The target is a methyltransferase from flowering plants (Mesangiospermae), possibly a single domain of the protein.

Target sequence: MPLCLCDITNILLEMDRILRPEGTAIIRDTVDVLTKVQAITKRMRWESRIMDHEDGPFNPEKVLMAVKTYWTADAS

Starting antibody Fv, with heavy chain (HC) and light chain (LC) each numbered sequentially: VH: EVQLLESGGGLVQPGGSLRLSCAASGFTFSDYVMSWVRQAPGKGLEWVSAISIDGGETYYADSVKGRFTISRDNSKNTLYLQMNSLRDEDTAVYYCAKENYPRRKNGSDDWGQGTLVTVSS VL: DIQMTQSPSSLSASVGDRVTITCQASQDVGKLLNWYQQRPGKAPKLLIFEATKLQTGVPSRFSGSGSGTDFTFTISSLQPEDIATYYCQQYKRVPVTFGQGTKLEIK

Backbone model:
């Protein structure tokens, strides 16, 4: 069965609960998938970038590097 | 449908500069690596440069490294090639190309029609 | 850098003939190899991607085979509109490189 966006969201929410600030997630997939993942990380206030594969820009597999930032409770 | 339209070619003297543009439509521009490929008159195809989806990584053939700069503006769906210190051997038709991975869809050509750059004394 | 060597450089064939063009990479490129057709005065057109996969809208008389370093492009029954120059291209590693081209003419 194909994974849905909600499954990816739940996985990322669990990582947010487990990882300390500055913890890093590295996800390898196609651009189509990673752009959706990046949108989710942005809503969670993570910083993320989609980068090229080590072999170069033409590899269909891209790399999302997402870093958990400090959330602030002082933002009223 | 995918459309790529190059512009900015012309006649220039050696040592001169030109800036090429490629207007893109019919696809989500920011999802795709973009390339410049050139073809000297009567010669084969030569890859020139490529740029990552967000513009953060750029790649160049050795023949143009240090003289050409690829860039993109994803808000304008436009790819650019700044060409400095032009030489006679840079004379070519320059094509804008969309990378087709991870593409499996029905598609037309992923290349523009090209713009001619002539470098001549 | 990965050099791509095509054979032959030019060829003449009759309508209906089977045409074979080969491409050899100086290093293993897996299946990350394209075949392009360029008709005179036109931009190149993708025919085959990932060594063997036919691009949508491309006639079934075109095919590709191979992996690693040795690749073959075949036209099963040559048609008059197939007059063009054909290029292989590896895209496994930067710099992306093309073969020298094979100019195909009809006798």
């Amino acid at each position: 069965m194909p994974l849905c966006l909600c499954d990816i969201t739940n996985i990322l929410l669990e990582m947010d609960r487990i990882l300390r600030p500055e913890g890093t997630a590295i996800i390898r997939d196609t651009v189509d998938v990673l752009t959706k993942v990046q949108a989710i990380t942005k809503r969670m206030r993570w910083e993320s970038r989609i980068m090229d594969h080590e072999d170069g820009p033409f590899n269909p597999e891209k790399v999302l590097m997402a870093v958990k930032t400090y959330w602030t409770a002082d933002a009223s | 449908e995918v459309q790529l339209l190059e512009s900015g070619g012309g006649l220039v003297q050696p040592g001169g500069s030109l800036r090429l543009s490629c207007a893109a439509s019919g696809f989500t521009f920011s999802d795709y690596v973009m390339s410049w490929v050139r073809q000297a008159p009567g010669k084969g195809l030569e890859w020139v440069s490529a740029i990552s989806i967000d513009g953060g990584e750029t790649y160049y053939a050795d023949s143009v490294k240090g003289r050409f700069t690829i860039s993109r503006d994803n808000s304008k769906n436009t790819l650019y090639l700044q060409m400095n210190s032009l030489r006679d051997e840079d004379t070519a038709v320059y094509y804008c190309a969309k990378e087709n991975y991870p593409r499996r869809k029905n598609g037309s050509d992923d290349w523009g029609q090209g713009t001619l750059v002539t470098v001549s004394s | 850098d990965i050099q791509m060597t095509q054979s032959p450089s030019s060829l003449s064939a009759s309508v209906g003939d089977r045409v074979t063009i080969t491409c050899q990479a100086s290093q293993d490129v897996g299946k990350l190899l394209n075949w392009y057709q360029q008709r005179p005065g036109k931009a190149p057109k993708l025919l085959i991607f990932e060594a063997t996969k036919l691009q949508t809208g491309v006639p079934s008389r075109f095919s590709g085979s191979g992996s690693g370093t040795d690749f073959t492009f075949t036209i099963s029954s040559l048609q008059p509109e197939d007059i063009a120059t054909y290029y292989c291209q590896q895209y496994k590693r930067v710099p992306v490189t093309f073969g020298q081209g094979t100019k195909l003419e009809i006798k």

All structures and binding effects described here are computed, and however plausible, none has been measured.

## Step 1: HC Ala50 and LC Tyr91

HC Ala50→Met with LC Tyr91→Gly ranks worse than the starting design, which remains the template, the best design so far. Both original residues lie against Phe58, on an exposed target loop, and the variant has no reliable docking position. Methionine may crowd the ring, while glycine removes a wall beside it.

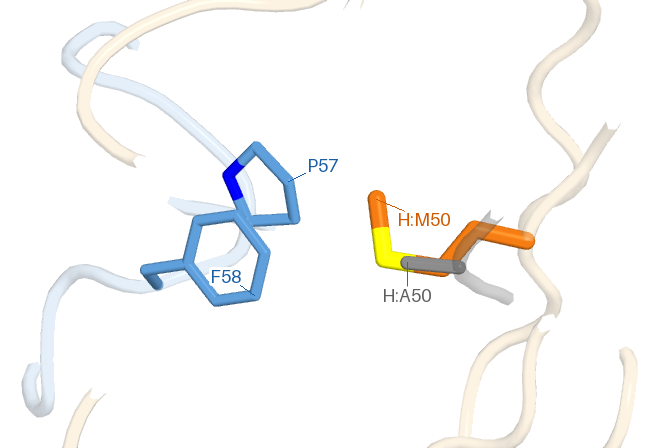
HC Ala50→Met near target Pro57 and Phe58, with the old side chain gray, the new one orange and target residues blue. Each close-up shows one of several predicted models, with close polar atoms joined by dashes; the text goes by what most predictions agree on, which may be fewer bonds.

## Step 2: HC Asp109 and LC Tyr91

Pairing HC Asp109→Leu with LC Tyr91→Leu gives a predicted gain and a new template. LC Leu91, in CDR-L3, preserves the contact with target Phe58, while HC 109 has no stable target contact before or after. HC Ile53 picks up target Val31, and HC Trp47 loses Phe58. Leucine may suit the nonpolar ring, but either mutation could be responsible.

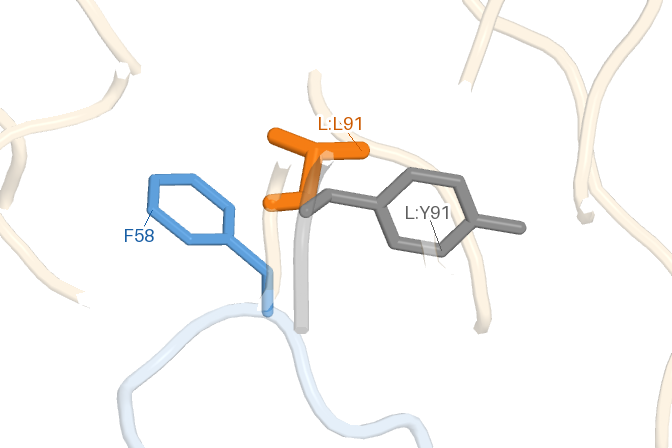
LC Tyr91→Leu beside target Phe58.

## Step 3: HC Ser52 and LC Leu91

The combination of HC Ser52→Ala and LC Leu91→Arg ranks far worse, with no dependable model of the complex. HC Ser52 only grazes target Asp52, whereas LC Leu91 rests on target Phe58. A long, charged arginine in that nonpolar site is the likelier cause.

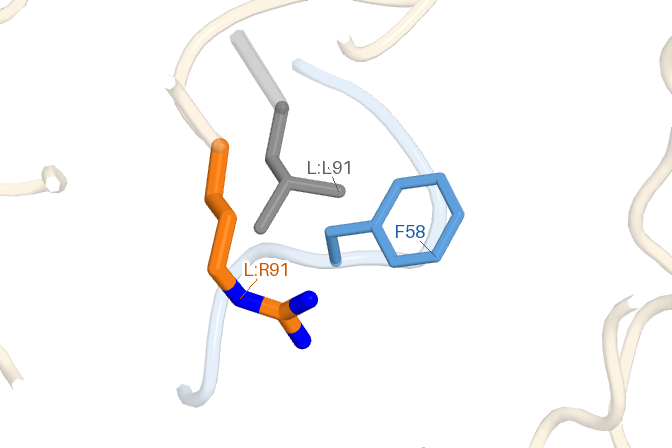
LC Leu91→Arg beside target Phe58.

## Step 4: HC Asp31 and Tyr59

HC Asp31→Val and HC Tyr59→Asp bring a large predicted loss and leave the binding mode uncertain. In the template, HC Asp31 touches target Val31, while HC Tyr59, in CDR-H2, hydrogen-bonds to target Asp52 and lies against Pro57. Aspartate at HC 59 would give up the ring and set one negative charge near another.

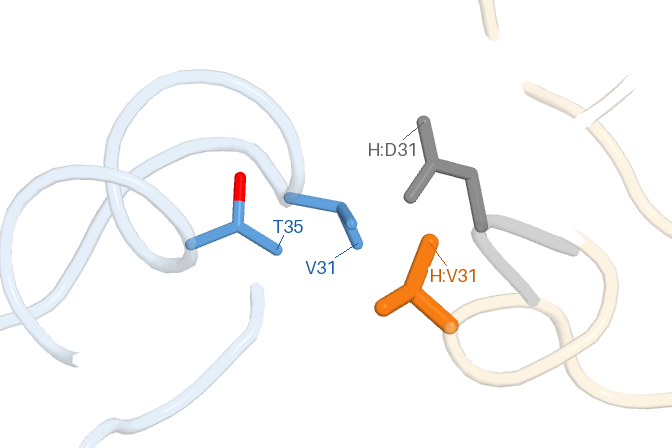
HC Asp31→Val, overlaid on the earlier pose, near target Val31 and Thr35.

## Step 5: HC Tyr59 and Arg104

With HC Tyr59→Lys and HC Arg104→Ser, the antibody is a far poorer predicted binder and finds no convincing pose. HC Arg104 has no consistent partner in this template, so suspicion falls on HC 59. Lysine could in principle pair with target Asp52, but it lacks a flat face for target Pro57.

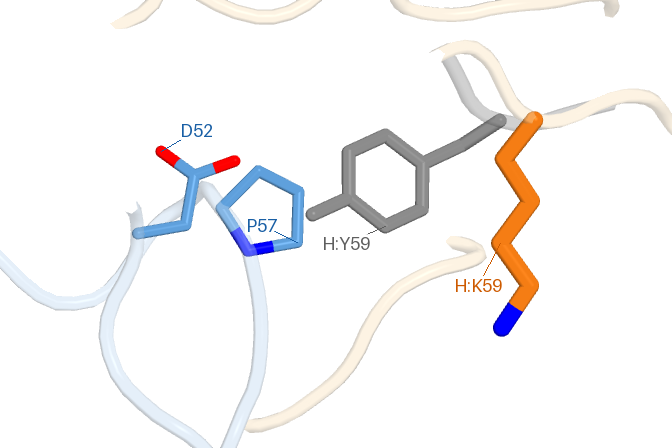
HC Tyr59→Lys, overlaid on the earlier pose, near target Asp52 and Pro57.

## Step 6: HC Tyr59 and Arg104

HC Tyr59→Gln with HC Arg104→Asp ranks far worse and cannot be placed reliably. Glutamine can donate a hydrogen bond, but probably cannot match tyrosine's reach to target Asp52 while also covering Pro57. The charge reversal in CDR-H3 may contribute too.

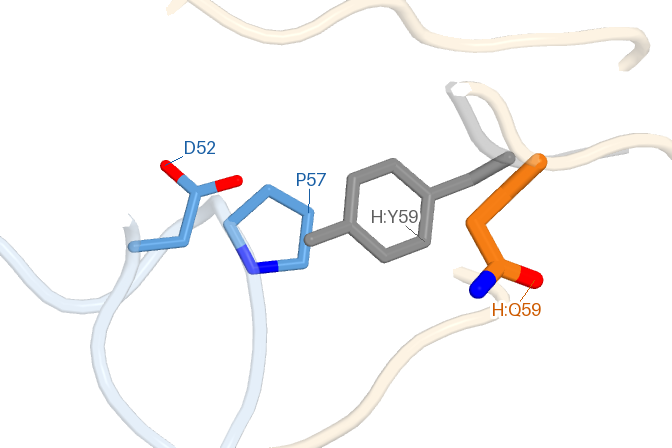
HC Tyr59→Gln, overlaid on the earlier pose, near target Asp52 and Pro57.

## Step 7: HC Glu99 and LC Leu32

HC Glu99→Val together with LC Leu32→Pro makes a better predicted binder, which becomes the template. Valine keeps the contact with target Phe58 and removes a carboxylate from beside the ring, plausibly easing its burial. HC Tyr101 gains contact with target Asn59 and a hydrogen bond to Lys62, although HC Val33 loses Phe58. LC 32 makes no lasting target contact in either form, but an indirect effect of proline remains possible.

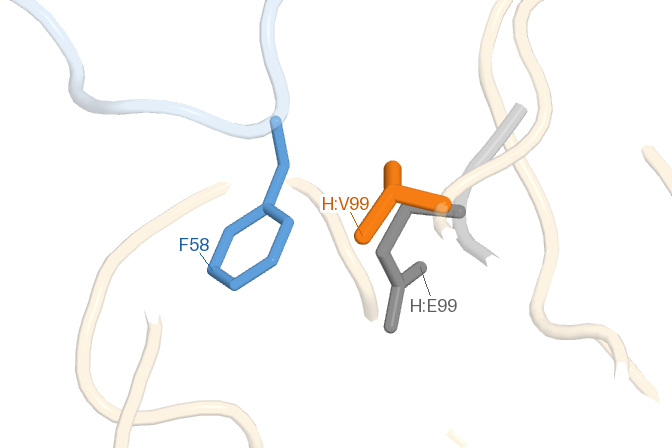
HC Glu99→Val beside target Phe58.

## Step 8: HC Asn106 and LC Arg93

A large predicted loss follows HC Asn106→Val and LC Arg93→His, and no trustworthy pose emerges. HC Asn106 only brushes target Pro60, as LC Arg93 does target Asp55. Such light contacts do not explain the result.

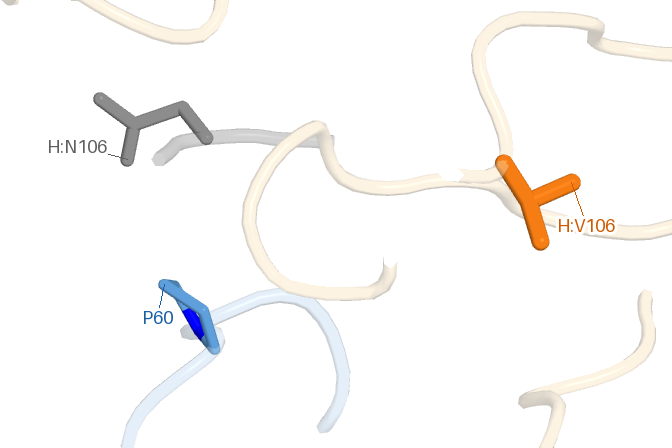
HC Asn106→Val, overlaid on the earlier pose, near target Pro60.

## Step 9: HC Val99 and Arg104

The variant carrying HC Val99→Phe and HC Arg104→Asn ranks worse. HC Phe99 still meets target Phe58, and HC Val33 regains that contact. However, HC Tyr101 loses its backbone hydrogen bond to target Pro57 and its packing against Phe58 and Asn59, perhaps displaced by the larger neighbor. Asparagine also forfeits the salt bridge that HC Arg104 makes with target Asp29 in this template.

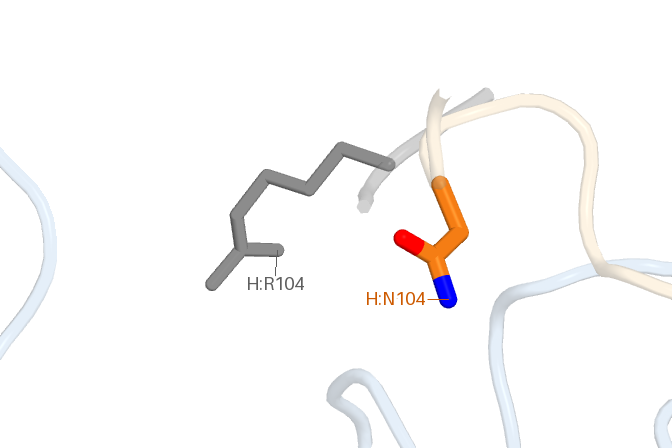
HC Arg104→Asn, with the old binder overlaid on the new pose and no target residue close enough to draw.

## Step 10: HC Asp31 and Asn106

HC Asp31→Asn and HC Asn106→Tyr yield a predicted gain, and both are carried forward. Where asparagine just reached target Pro60, HC Tyr106 spreads across Phe58, Asn59 and Pro60 and hydrogen-bonds to Asn59. Next door, HC Gly107 forms a backbone-to-backbone hydrogen bond with target Phe58, though LC Val94 loses target Pro57.

In CDR-H1, HC 31 shifts from target Val31 to Thr35 and sheds a negative charge near a helix that carries target Asp32. The wider grip on the loop looks more important, but the two mutations are not tested apart.

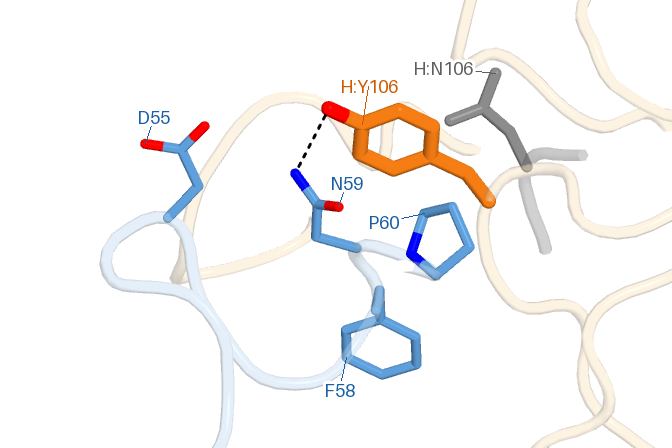
HC Asn106→Tyr near target Asp55, Phe58, Asn59 and Pro60.

## Step 11: HC Tyr101 and LC Leu91

Combining HC Tyr101→Asp with LC Leu91→Tyr produces a far poorer predicted binder. HC Tyr101 spans target Phe58, Asn59, Pro60 and Lys62, hydrogen-bonding to Lys62 and the Pro57 backbone. Aspartate keeps none of this, and HC Tyr106 also loses Phe58 and its bond to Asn59. The restored LC Tyr91 still touches target Phe58, so the missing HC ring is the more probable cause.

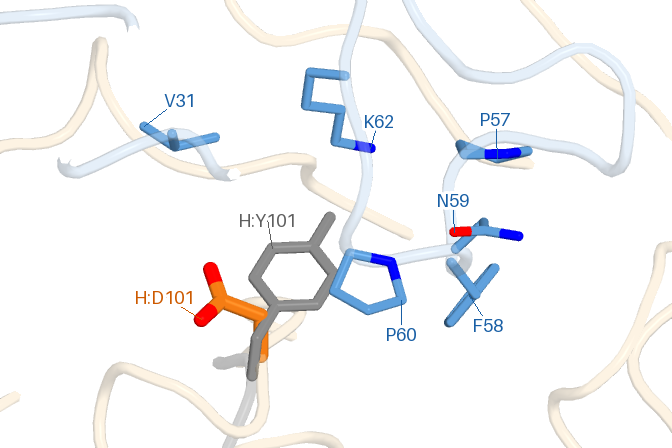
HC Tyr101→Asp near target Pro57, Phe58, Asn59, Pro60 and Lys62.

## Step 12: HC Ser35 and Tyr59

HC Ser35→Tyr with HC Tyr59→Leu ranks far worse, and its docking is unresolved. HC Ser35 sits at the edge of target Phe58, where a tyrosine may not fit. Leucine at HC 59 offers a nonpolar surface for target Pro57 but cannot hydrogen-bond to Asp52.

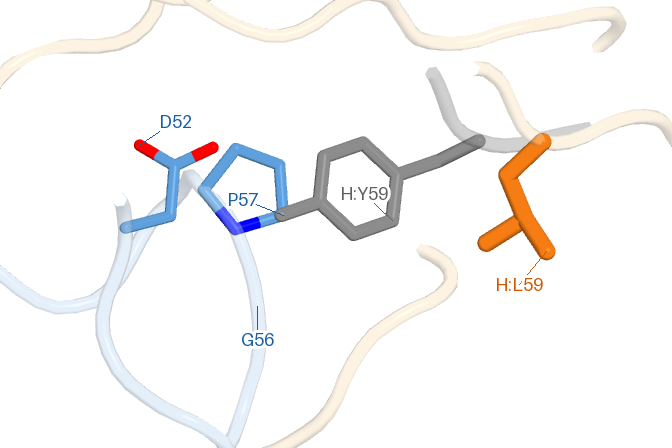
HC Tyr59→Leu, overlaid on the earlier pose, near target Asp52, Gly56 and Pro57.

## Step 13: HC Ser52 and LC Val96

For HC Ser52→Asn and LC Val96→Trp, the predicted loss is large and no credible pose remains. HC Ser52 lies just within reach of target Asp52, and LC Val96 lines the site for target Phe58. Both replacements are larger, and tryptophan in particular may take space the target's ring needs.

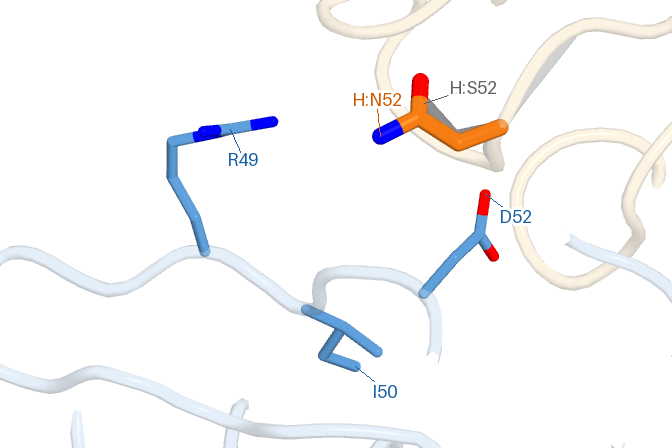
HC Ser52→Asn, overlaid on the earlier pose, near target Arg49, Ile50 and Asp52.

## Step 14: HC Asn31 and Asp54

HC Asn31→Asp plus HC Asp54→Ser gives a far poorer predicted binder. Serine abandons the salt bridge to Arg49 on a target strand and only skims Ile50. HC Asp31 loosens the contact with target Thr35 and returns a negative charge to the vicinity of Asp32. Both changes plausibly worsen the charge match.

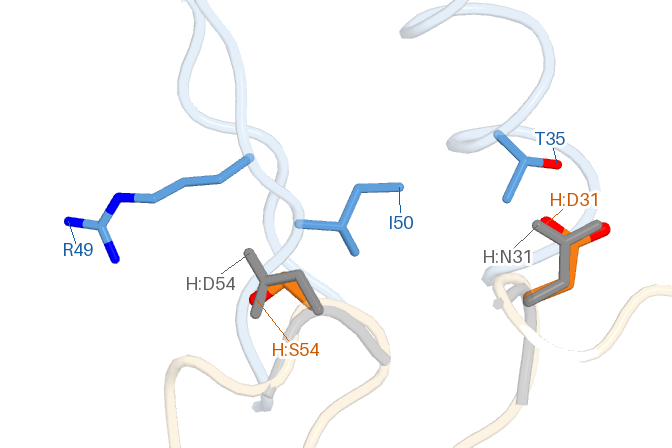
HC Asn31→Asp and HC Asp54→Ser near target Thr35, Arg49 and Ile50.

## Step 15: HC Ile53 and Arg104

Together, HC Ile53→Ala and HC Arg104→Lys rank worse. Alanine is too short to keep isoleucine's contact with target Ile50. Lysine still touches target Thr30 but loses the salt bridge that arginine now makes with Asp32. Retaining the charge may not be enough without arginine's broad guanidinium group, though the lost packing could equally explain the decline.

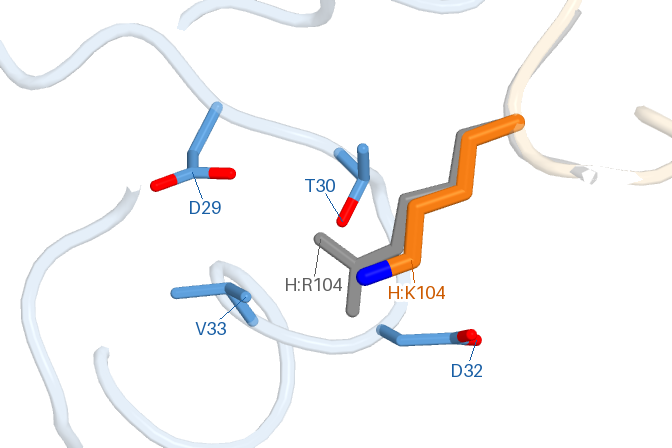
HC Arg104→Lys near target Asp29, Thr30, Asp32 and Val33.

## Step 16: HC Asp54 and Tyr101

The result of HC Asp54→Ile with HC Tyr101→Ser is a predicted loss. Serine surrenders all of tyrosine's target contacts, and the bond between HC Gly107 and target Phe58 disappears. HC Ile54 trades the salt bridge to target Arg49 for packing against Ile50, Met51 and Lys62, while HC Ile53 loses Ile50. This new packing, and a hydrogen bond from HC Ser52 to target Asp52, may explain why the loss is smaller than in steps 11 and 14.

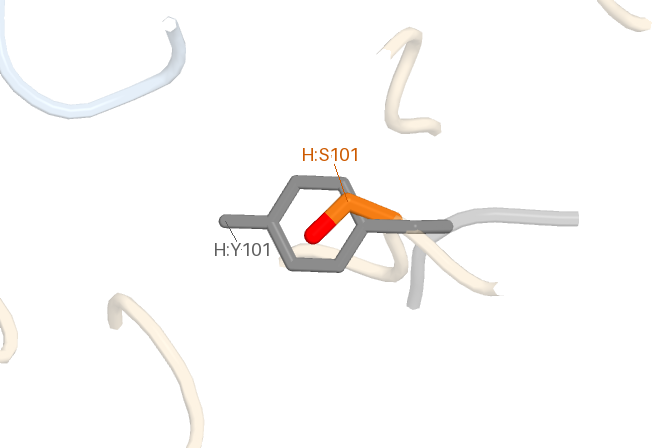
HC Tyr101→Ser, with the old binder overlaid on the new pose and no target residue close enough to draw.

## Step 17: HC Val33 and Asp54

HC Val33→Ile and HC Asp54→Met rank far worse, leaving no well-defined complex. Methionine cannot form the salt bridge to target Arg49. HC Val33 already rests against target Pro57, so even one extra carbon might crowd the loop.

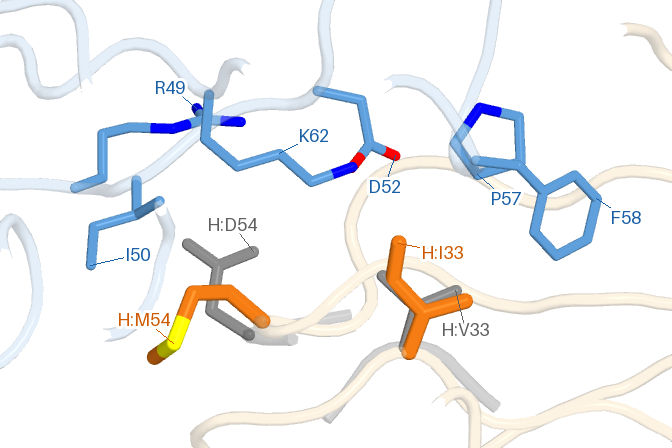
HC Val33→Ile and HC Asp54→Met near target Arg49, Ile50, Asp52, Pro57 and Phe58.

## Step 18: HC Val33 and Tyr59

Joining HC Val33→Ile to HC Tyr59→Leu causes a large predicted loss, with no secure pose. Both positions contact target Pro57, and leucine removes the hydrogen bond to Asp52. Each mutation has appeared in another far poorer pair, but neither alone, so their shares are unknown.

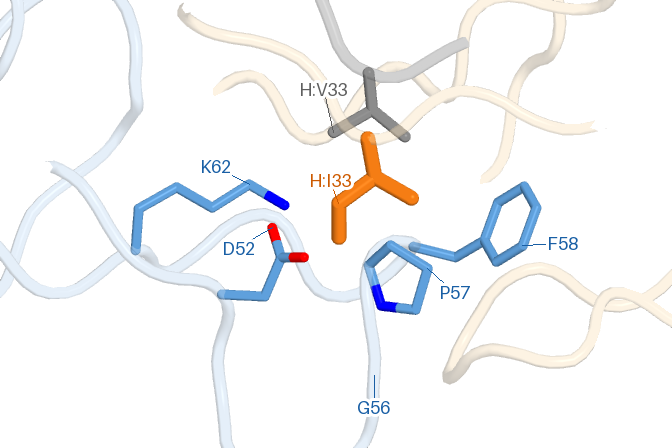
HC Val33→Ile, overlaid on the earlier pose, near target Asp52, Pro57 and Phe58.

## The resulting design

The best design is the template from step 10, carrying HC Asp31→Asn, Glu99→Val, Asn106→Tyr and Asp109→Leu, and LC Leu32→Pro and Tyr91→Leu. It ranks far better than the start, and its interface is predicted with moderate confidence.

Final sequence: VH: EVQLLESGGGLVQPGGSLRLSCAASGFTFSNYVMSWVRQAPGKGLEWVSAISIDGGETYYADSVKGRFTISRDNSKNTLYLQMNSLRDEDTAVYYCAKVNYPRRKYGSLDWGQGTLVTVSS VL: DIQMTQSPSSLSASVGDRVTITCQASQDVGKPLNWYQQRPGKAPKLLIFEATKLQTGVPSRFSGSGSGTDFTFTISSLQPEDIATYYCQQLKRVPVTFGQGTKLEIK

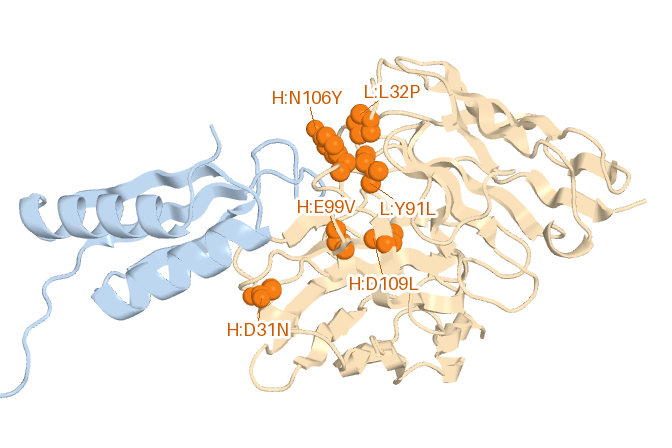
The final complex, with the target pale blue, the binder pale orange and side chains that differ from the start as orange spheres.

## What the target asks of a binder

The predictions favor a nonpolar pocket around target Phe58, lined by HC Trp47, Val99 and Leu109 and LC Leu91 and Val96. Tyrosines, which pack and hydrogen-bond at once, hold the surrounding surface: HC Tyr59 at target Asp52 and Pro57, HC Tyr101 along Pro57 to Pro60 and Lys62, and HC Tyr106 along Phe58 to Pro60. HC Gly107 adds a backbone bond to the same loop.

At the edges, the favored residues are HC Asp54 for target Arg49, HC Arg104 for the acidic patch at target Asp29 and Asp32, HC Ile53 for target Ile50, HC Val33 for target Pro57, and neutral HC Asn31 beside target Thr35.

Because every mutation comes paired with another, single-residue lessons remain inferences. Taken together, the predictions argue against charge or added bulk in the Phe58 pocket, against giving up either salt bridge, and most consistently against replacing HC Tyr59 or Tyr101.